User: The target is acyl carrier protein from Pseudomonadota.

Target sequence: MNARDPVELARAALLGVAPDLAGERIEPDTPFRDQFDFDSMDFMHFVAGLAKTTGLDIPERDYPRLQSLRDCARYLEEHGWRAA

Starting antibody Fv: VH: EVHLLESGGNLVQPGGSLRLSCAASGFTIDDSYMSWVRQAPGKGLEWVSGVLVAIGMKDYADAVKGRFTITRDNSKNTLYLQMNSLRAEDTAIYYCAKGGGFTSPNNDYSWGQGTLVTVSS VL: DIQMTQSPSSLSASVGDRVTITCQASQDIGFILAWYQQKPGKAPELRIYDASKLHTGVPSRFSGSGSGTDFTFTISSLQPEDIATYYCQQSKGVPLTFGPGTKVDIK

The two are predicted to dock like this:
């Protein structure tokens, strides 16, 4: 069963890296590092998980566009992600 | 071909400052995680600092936090390490390295030859 | 912080011997472990990444295995040019940490 909402897809990938955020409110428009502890390794593993789930190739030059849940959702939509 | 060239290592007194440089060629540092790793004489490897250059996300080992600052100049494709309040235990060869040893392309591991920092009175 | 340990601290073996080095992480790091070779007076060189993947150009006598907290690095047939110190490194989390190293010598 595929996620219908790109924001929720990004949230799932985030929880794969930081499961302690389960049940927490995550502000969609706020950068990850501005609302919780999220080091560069966390971010790189988050993007790897997102790429694996979506099948997208996400080059490092695109990482500035992936700093919040909303940014990630927009990126996914721009690169052809759609709810099944 | 990926190359990293460190410079700026020197003899300094405790409490002094140095700036190390790492000139990169064969790739753009904008697309990399870059790090500094040091090795005290006769000792093992110790990670010091890193930056995910594309987003400017900087990390530091506790031993250097507040004293060392990692920076870069993208126009020169160069990474820097500003070292302040130097201590005898900072004496080491400092290596510049591309990558962090995880699932990156094969060229993410590249290391320079190092530059020696000696902190002694 | 994730502490890394290695065993043994040093070893001597004959040319052609199988050499095994182990590395343990203080918490689960999945497969996010690298093995480096450092020859005397030289910078470290990557041999294995993601616990088991050979870096480009690395001879097939080198291998790695393991996941979670227990990892193994193996040289199937030790050669004279393999004299070095070997380090494991985790990059699951900051700070990145190395094992203390294993010095490998020829008898």
């Amino acid at each position: 069963m595929n996620a219908r909402d790109p924001v929720e897809l990004a949230r799932a990938a985030l929880l794969g890296v930081a499961p302690d955020l389960a049940g927490e409110r995550i502000e969609p428009d706020t950068p990850f590092r501005d609302q919780f502890d999220f080091d560069s390794m966390d971010f790189m593993h988050f993007v790897a998980g997102l790429a694996k789930t979506t099948g997208l190739d996400i080059p490092e030059r695109d990482y500035p566009r992936l700093q919040s849940l909303r940014d990630c959702a927009r990126y996914l939509e721009e690169h052809g992600w759609r709810a099944a | 071909e990926v190359h990293l060239l460190e410079s700026g290592g020197n003899l300094v007194q405790p409490g002094g400052s140095l700036r190390l440089s790492c000139a990169a060629s064969g790739f753009t540092i904008d697309d990399s995680y870059m790090s500094w790793v040091r090795q005290a004489p006769g000792k093992g490897l110790e990670w010091v600092s890193g930056v995910l250059v594309a987003i400017g996300m900087k990390d530091y080992a506790d031993a250097v936090k507040g004293r060392f600052t990692i920076t870069r100049d993208n126009s020169k494709n160069t990474l820097y390490l500003q070292m302040n309040s130097l201590r005898a235990e900072d004496t080491a060869i400092y290596y510049c390295a591309k990558g962090g040893g995880f699932t990156s392309p094969n060229n993410d591991y590249s290391w320079g030859q190092g530059t020696l920092v000696t902190v002694s009175s | 912080d994730i502490q890394m340990t290695q065993s043994p601290s040093s070893l001597s073996a004959s040319v052609g011997d199988r050499v095994t080095i182990t590395c343990q992480a203080s918490q689960d790091i999945g497969f996010i472990l690298a093995w480096y070779q450092q020859k005397p007076g030289k910078a470290p060189e990557l041999r294995i990444y993601d616990a088991s993947k050979l870096h480009t150009g690395v001879p097939s006598r080198f291998s790695g295995s393991g996941s979670g907290t227990d990892f193994t690095f193996t040289i199937s047939s030790l050669q004279p040019e393999d004299i070095a110190t070997y380090y494991c490194q985790q990059s699951k989390g900051v700070p990145l940490t190395f094992g203390p190293g294993t010095k490998v010598d020829i008898k």

Model: All structures and outcomes here are computed predictions, unconfirmed by experiment.

User: Numbering each chain sequentially, with H: for heavy, L: for light and target residues unprefixed, what does H:L52F + H:G56D + H:D59S + L:S91D do?

Model: H:Leu52 rests against Phe43, Met44 and Tyr63, while H:Gly56 has no steady partner. H:Asp59 hydrogen-bonds to Ser40, and L:Ser91 makes a backbone hydrogen bond with His45. The design is expected to reduce affinity sharply. No reliable pose emerges, so the responsible replacement is unclear.

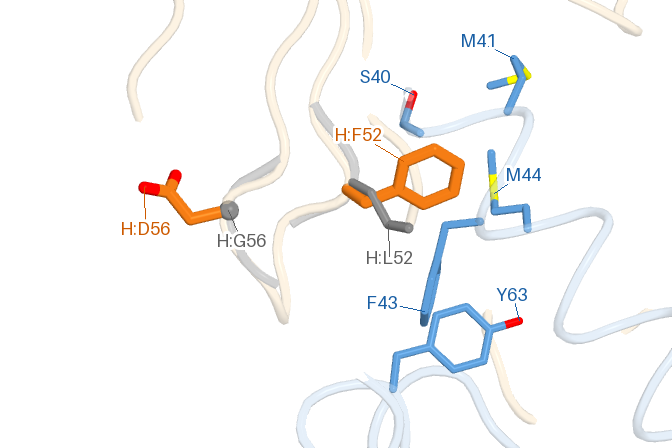
H:L52F + H:G56D overlaid on the earlier pose near Phe43, Met44 and Tyr63, with old side chains gray, new ones orange and target residues blue. Each close-up shows one of several predicted models, with close polar atoms joined by dashes; the discussion ignores those that don't recur across predictions.

User: And H:D31E + H:L52P + H:M57L + H:D59S?

Model: Besides H:Leu52 and H:Asp59, this changes H:Asp31, which grazes Glu60 and Arg61, and H:Met57, which lies against Arg33, Asp39 and Ser40. It is computed to be strongly unfavorable. The pose is uncertain; proline may distort CDR-H2.

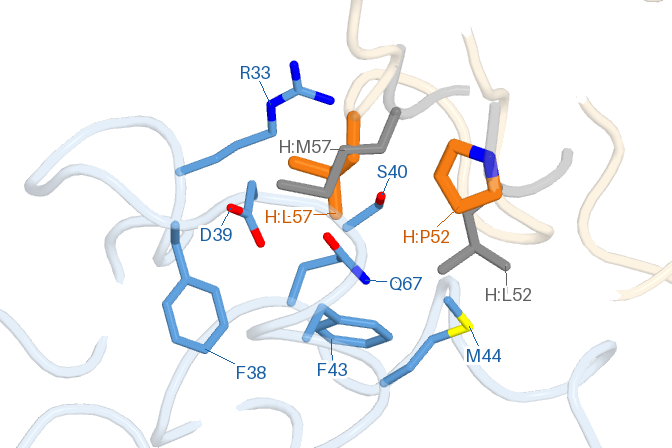
H:M57L + H:L52P overlaid on the earlier pose near Arg33, Asp39 and Phe43.

User: What about H:L52I + H:A54N + H:D59S + L:G93E?

Model: H:Leu52 and H:Asp59 change again, alongside H:Ala54, which brushes Glu60 and Pro64, and L:Gly93, which brushes Met41. Expected affinity falls steeply, with no dependable pose. All three designs remove H:Asp59, suggesting that its bond to Ser40 matters, though none isolates it.

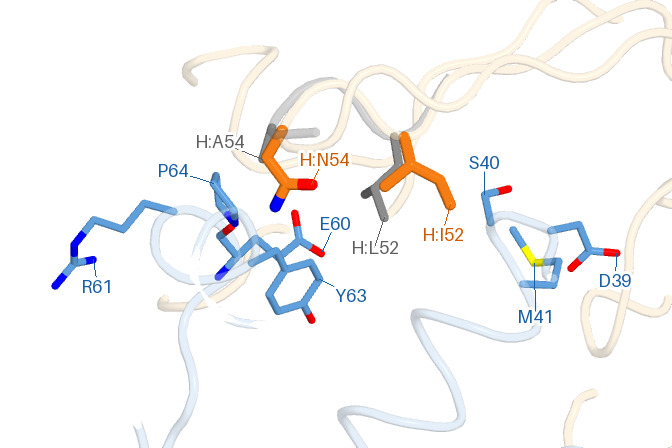
H:L52I + H:A54N overlaid on the earlier pose near Glu60, Tyr63 and Pro64.

User: How does L:K92W + L:L96Y fare?

Model: In CDR-L3, L:Lys92 skims Met41 and His45, and L:Leu96 presses against Met41. The pair is computed to be highly unfavorable. No clear pose forms, perhaps because the rings fit poorly around Met41.

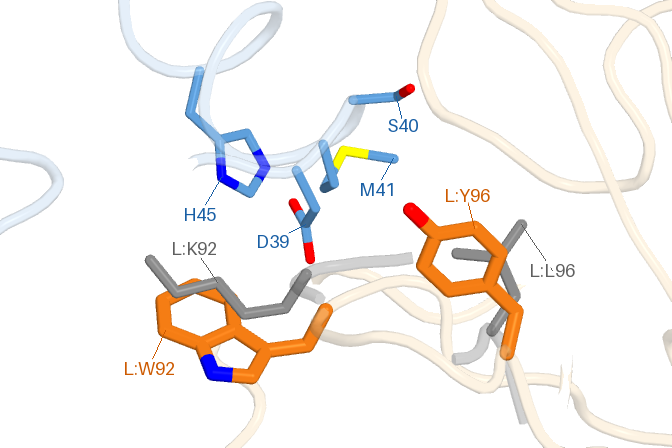
L:K92W + L:L96Y beside Met41 and His45.

User: And H:Y33L + H:L52P + H:I55V + H:G56F?

Model: H:Tyr33 meets Ser40, Met41 and Met44. H:Ile55 shares Phe43 and Tyr63 with H:Leu52 and reaches Pro64 and Gln67; H:Gly56 is free. This is expected to reduce affinity greatly. Placement becomes unreliable, possibly because three hydrophobic contacts change together.

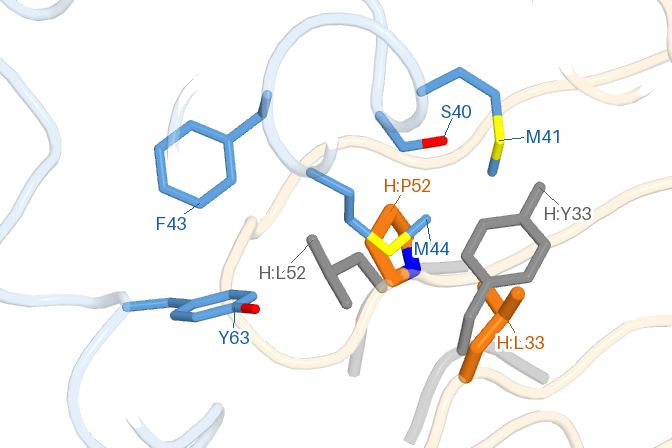
H:Y33L + H:L52P overlaid on the earlier pose near Met41, Phe43 and Met44.

User: What happens with H:D31E + H:L52A + L:V94Q + L:L96F?

Model: H:Asp31 grazes Glu60 and Arg61, and H:Leu52 covers the Phe43 patch. L:Val94 and L:Leu96 both meet Met41, the valine also contacting Asp39 with a backbone hydrogen bond. The computed result is very unfavorable. No pose is trustworthy, but alanine may leave that patch underfilled.

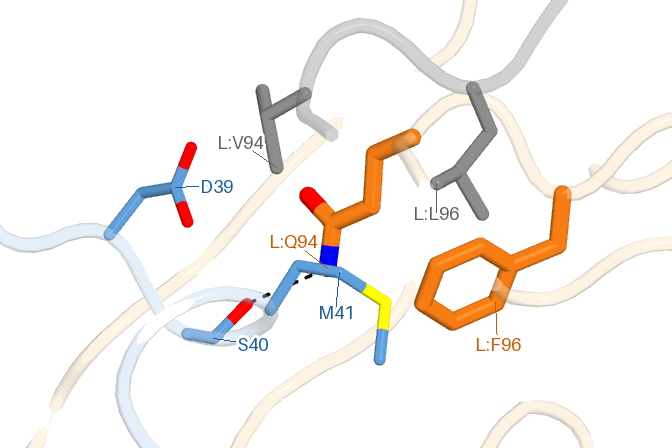
L:V94Q + L:L96F beside Asp39, Ser40 and Met41.

User: What about H:Y33F + L:I32N?

Model: H:Tyr33 lies against Ser40, Met41 and Met44, and L:Ile32 against His45. This design is expected to enhance affinity and becomes the current lead. H:Phe33 keeps both methionines, while L:Asn32 only grazes His45. H:Asp59 gains a hydrogen bond to the Ser40 backbone, and L:Val94 loses its bond with Asp39. A ring without a hydroxyl may suit the nonpolar methionines, though either replacement could be responsible.

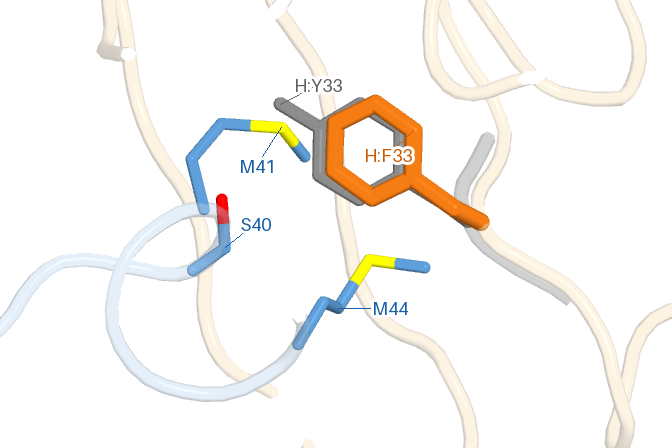
H:Y33F beside Ser40, Met41 and Met44.

User: From there, H:T28S + H:F102G + H:T103S + L:V94I?

Model: Neither threonine has a steady partner. H:Phe102 covers Met41, Met44 and His45, and L:Val94 meets Asp39 and Met41. Predicted affinity is essentially unchanged, so the current lead stays. H:Gly102 makes backbone hydrogen bonds with Glu60 and Tyr63, perhaps offsetting the lost ring. H:Ser103 brushes Ala48 and Ala51, and L:Ile94 keeps valine's contacts.

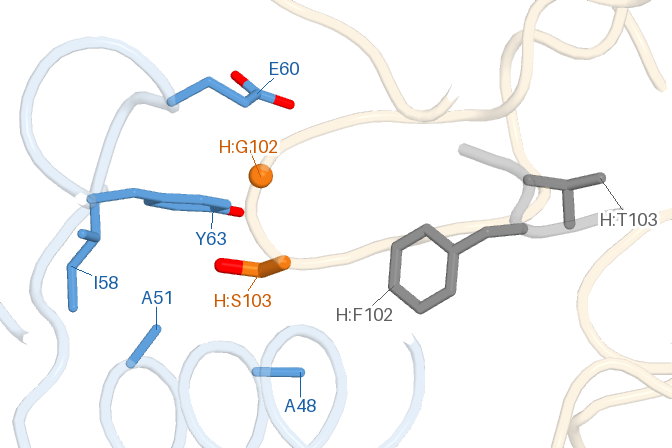
H:F102G + H:T103S near Ala48, Glu60 and Tyr63, with the old binder overlaid on the new pose.

User: And H:D31S + H:L52M?

Model: In the current lead, H:Asp31 forms a salt bridge with Arg61, and H:Leu52 touches Phe43, Met44 and Tyr63. The pair is computed to be unfavorable. Serine merely skims Glu60, and methionine trades Phe43 for Ser40. Losing the charge pair or the aromatic contact could explain it.

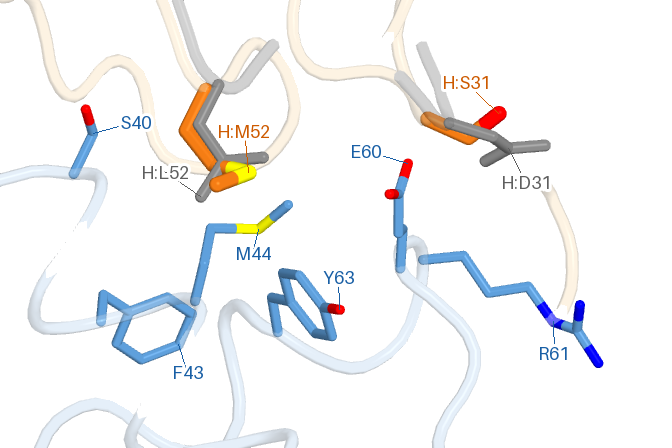
H:L52M + H:D31S beside Phe43, Glu60 and Arg61.

User: How about H:D31N + H:F33Y + H:M57S + L:L96S?

Model: H:Asp31 pairs with Arg61, H:Phe33 meets both methionines, H:Met57 spans Arg33, Asp39 and Ser40, and L:Leu96 touches Met41. A large reduction in affinity is expected. H:Asn31 loses the salt bridge, H:Tyr33 loses Met41, and H:Ser57 makes only faint contact, although L:Ser96 still reaches Met41. These losses probably add up.

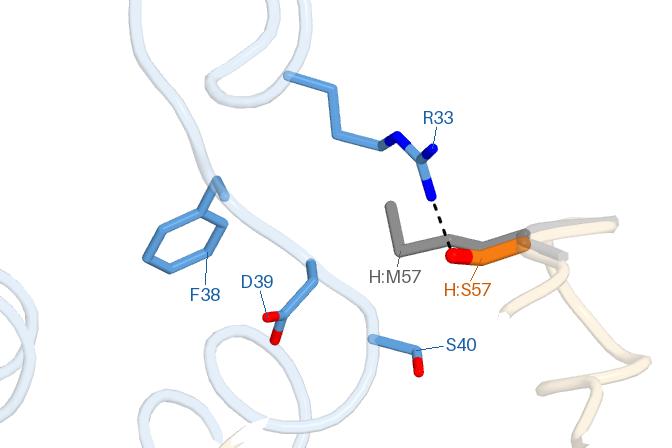
H:M57S beside Arg33, Asp39 and Ser40.

User: What does H:F33N + H:A54V + H:I55Q + L:V94S do?

Model: H:Phe33 and L:Val94 share Met41, H:Ala54 brushes Glu60 and Pro64, and H:Ile55 covers Phe43, Tyr63, Pro64 and Gln67. This is computed to be severely unfavorable, leaving no credible pose. Polar side chains plausibly suit these largely hydrophobic surfaces poorly.

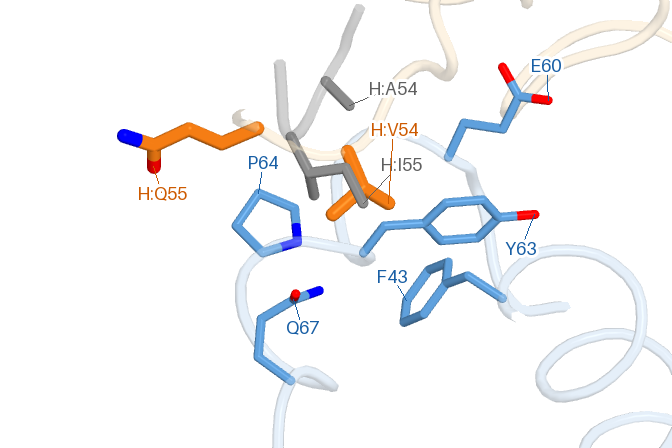
H:I55Q + H:A54V overlaid on the earlier pose near Phe43, Tyr63 and Pro64.

User: And H:D31E + H:S32R + H:F33P + L:N32D?

Model: H:Asp31 pairs with Arg61, H:Ser32 has a backbone hydrogen bond with Glu60, H:Phe33 meets both methionines, and L:Asn32 grazes His45. The design is expected to reduce affinity substantially. H:Glu31 keeps the salt bridge, H:Arg32 adds one with Asp57, L:Asp32 meets His45, and new backbone bonds reach Glu60 and Arg61. However, H:Pro33 loses Met41, H:Asp59 the Ser40 backbone, and L:Val94 Asp39, which may outweigh those gains.

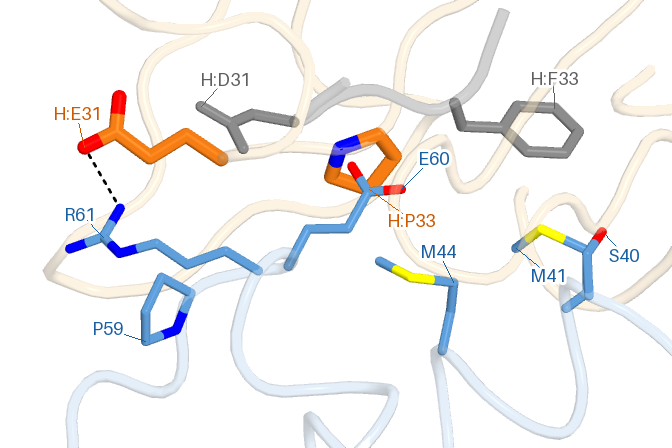
H:F33P + H:D31E beside Met41, Met44 and Arg61.

User: What about H:D31R + H:F33S + L:V94I + L:L96V?

Model: H:Asp31 pairs with Arg61, and the other three all touch Met41. The computed effect is strongly unfavorable, and the pose is unresolved. Arginine may repel Arg61, while serine and valine may leave Met41 poorly covered.

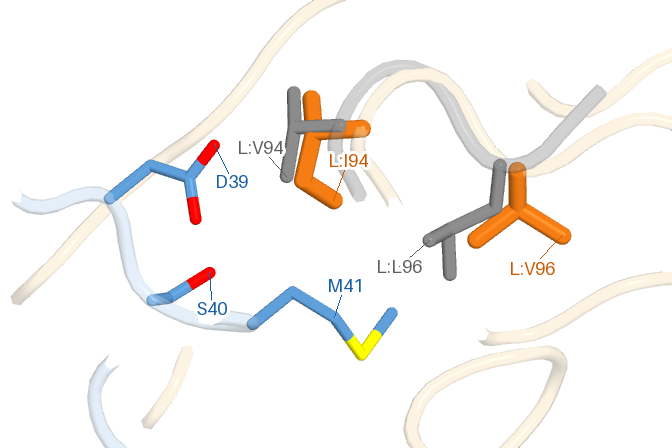
L:V94I + L:L96V beside Asp39, Ser40 and Met41.

User: How does H:I55V + H:D108F + L:K92R + L:G93T fare?

Model: H:Ile55 covers Phe43, Tyr63, Pro64 and Gln67, and H:Asp108 has no steady partner. Both light-chain residues skim Met41, L:Lys92 also His45. The design is expected to reduce affinity. H:Val55 and L:Arg92 gain backbone hydrogen bonds with Arg33 and His45 respectively, but valine loses Phe43 and Gln67, and H:Phe102 loses Met44. Other residues pick up Phe43 and Met44, so the contacts offer no clear explanation.

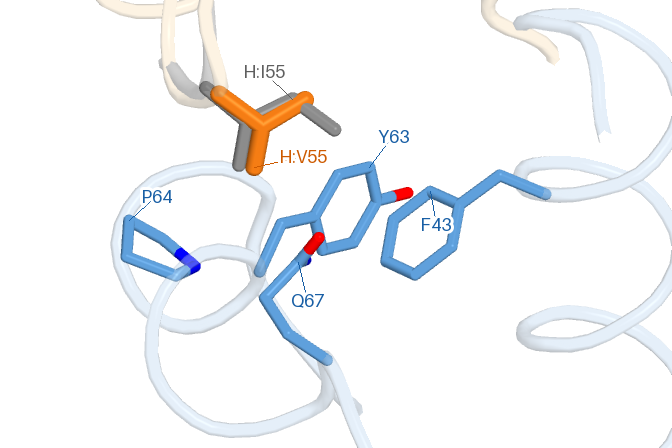
H:I55V beside Phe43, Tyr63, Pro64 and Gln67.

User: And H:L52I + H:G56D + H:T103S + L:V94I?

Model: H:Leu52 touches Phe43, Met44 and Tyr63, H:Gly56 grazes Arg33, H:Thr103 is free, and L:Val94 meets Asp39 and Met41. Computed to be favorable, this becomes the current lead. H:Ile52 adds Ser40, while the other replacements leave their contacts unchanged. H:Met57 trades Asp39 for Phe43, and H:Phe33 loses Met44. CDR-H2 may fit more snugly, though no replacement is isolated.

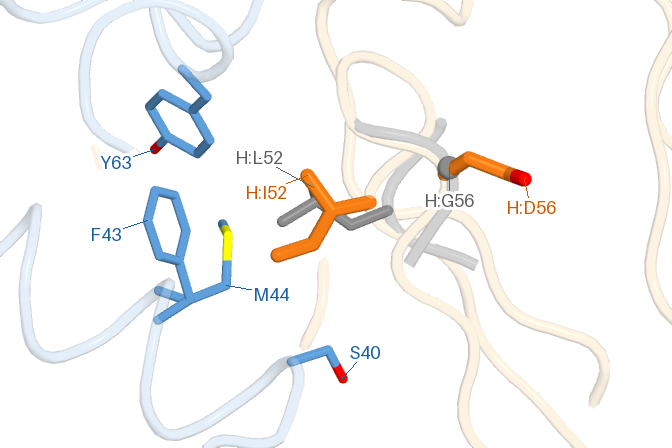
H:L52I + H:G56D beside Ser40, Phe43, Met44 and Tyr63.

User: Which design is best overall, and what does this target want?

Model: The best carries H:Y33F + H:L52I + H:G56D + H:T103S + L:I32N + L:V94I and is expected to enhance affinity greatly over the start.

Its sequence: VH: EVHLLESGGNLVQPGGSLRLSCAASGFTIDDSFMSWVRQAPGKGLEWVSGVIVAIDMKDYADAVKGRFTITRDNSKNTLYLQMNSLRAEDTAIYYCAKGGGFSSPNNDYSWGQGTLVTVSS VL: DIQMTQSPSSLSASVGDRVTITCQASQDIGFNLAWYQQKPGKAPELRIYDASKLHTGVPSRFSGSGSGTDFTFTISSLQPEDIATYYCQQSKGIPLTFGPGTKVDIK

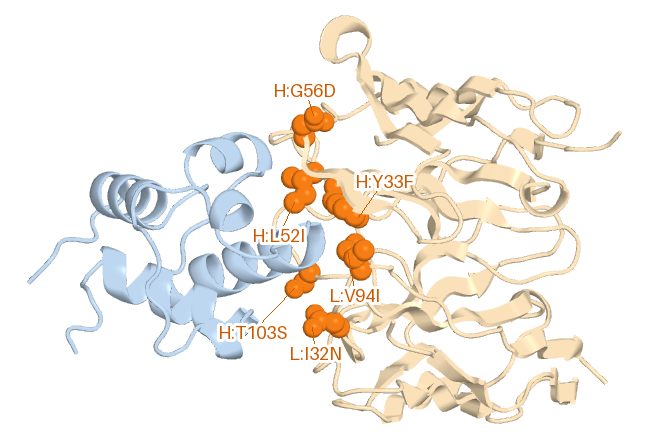
The final complex, with the target pale blue, the binder pale orange and changed side chains as orange spheres.

The predictions favor hydrophobic cover on two neighboring patches: H:Ile52, H:Ile55 and H:Met57 around Phe43, and H:Phe33, L:Ile94 and L:Leu96 around Met41. H:Phe102 joins the latter, though one design tolerates its loss. They also favor keeping H:Asp31 opposite Arg61 and H:Asp59 bonded to Ser40, despite the nearby negative Asp39. L:Ser91 and L:Lys92 hold His45 through backbone hydrogen bonds.

They disfavor designs that remove H:Asp59, replace L:Leu96, or put proline or small or polar side chains at H:33, H:52 or H:55, and extra polar contacts need not compensate. These lessons come from combined replacements, so context matters: H:L52I and H:G56D each appear in a strongly unfavorable design as well as in the best.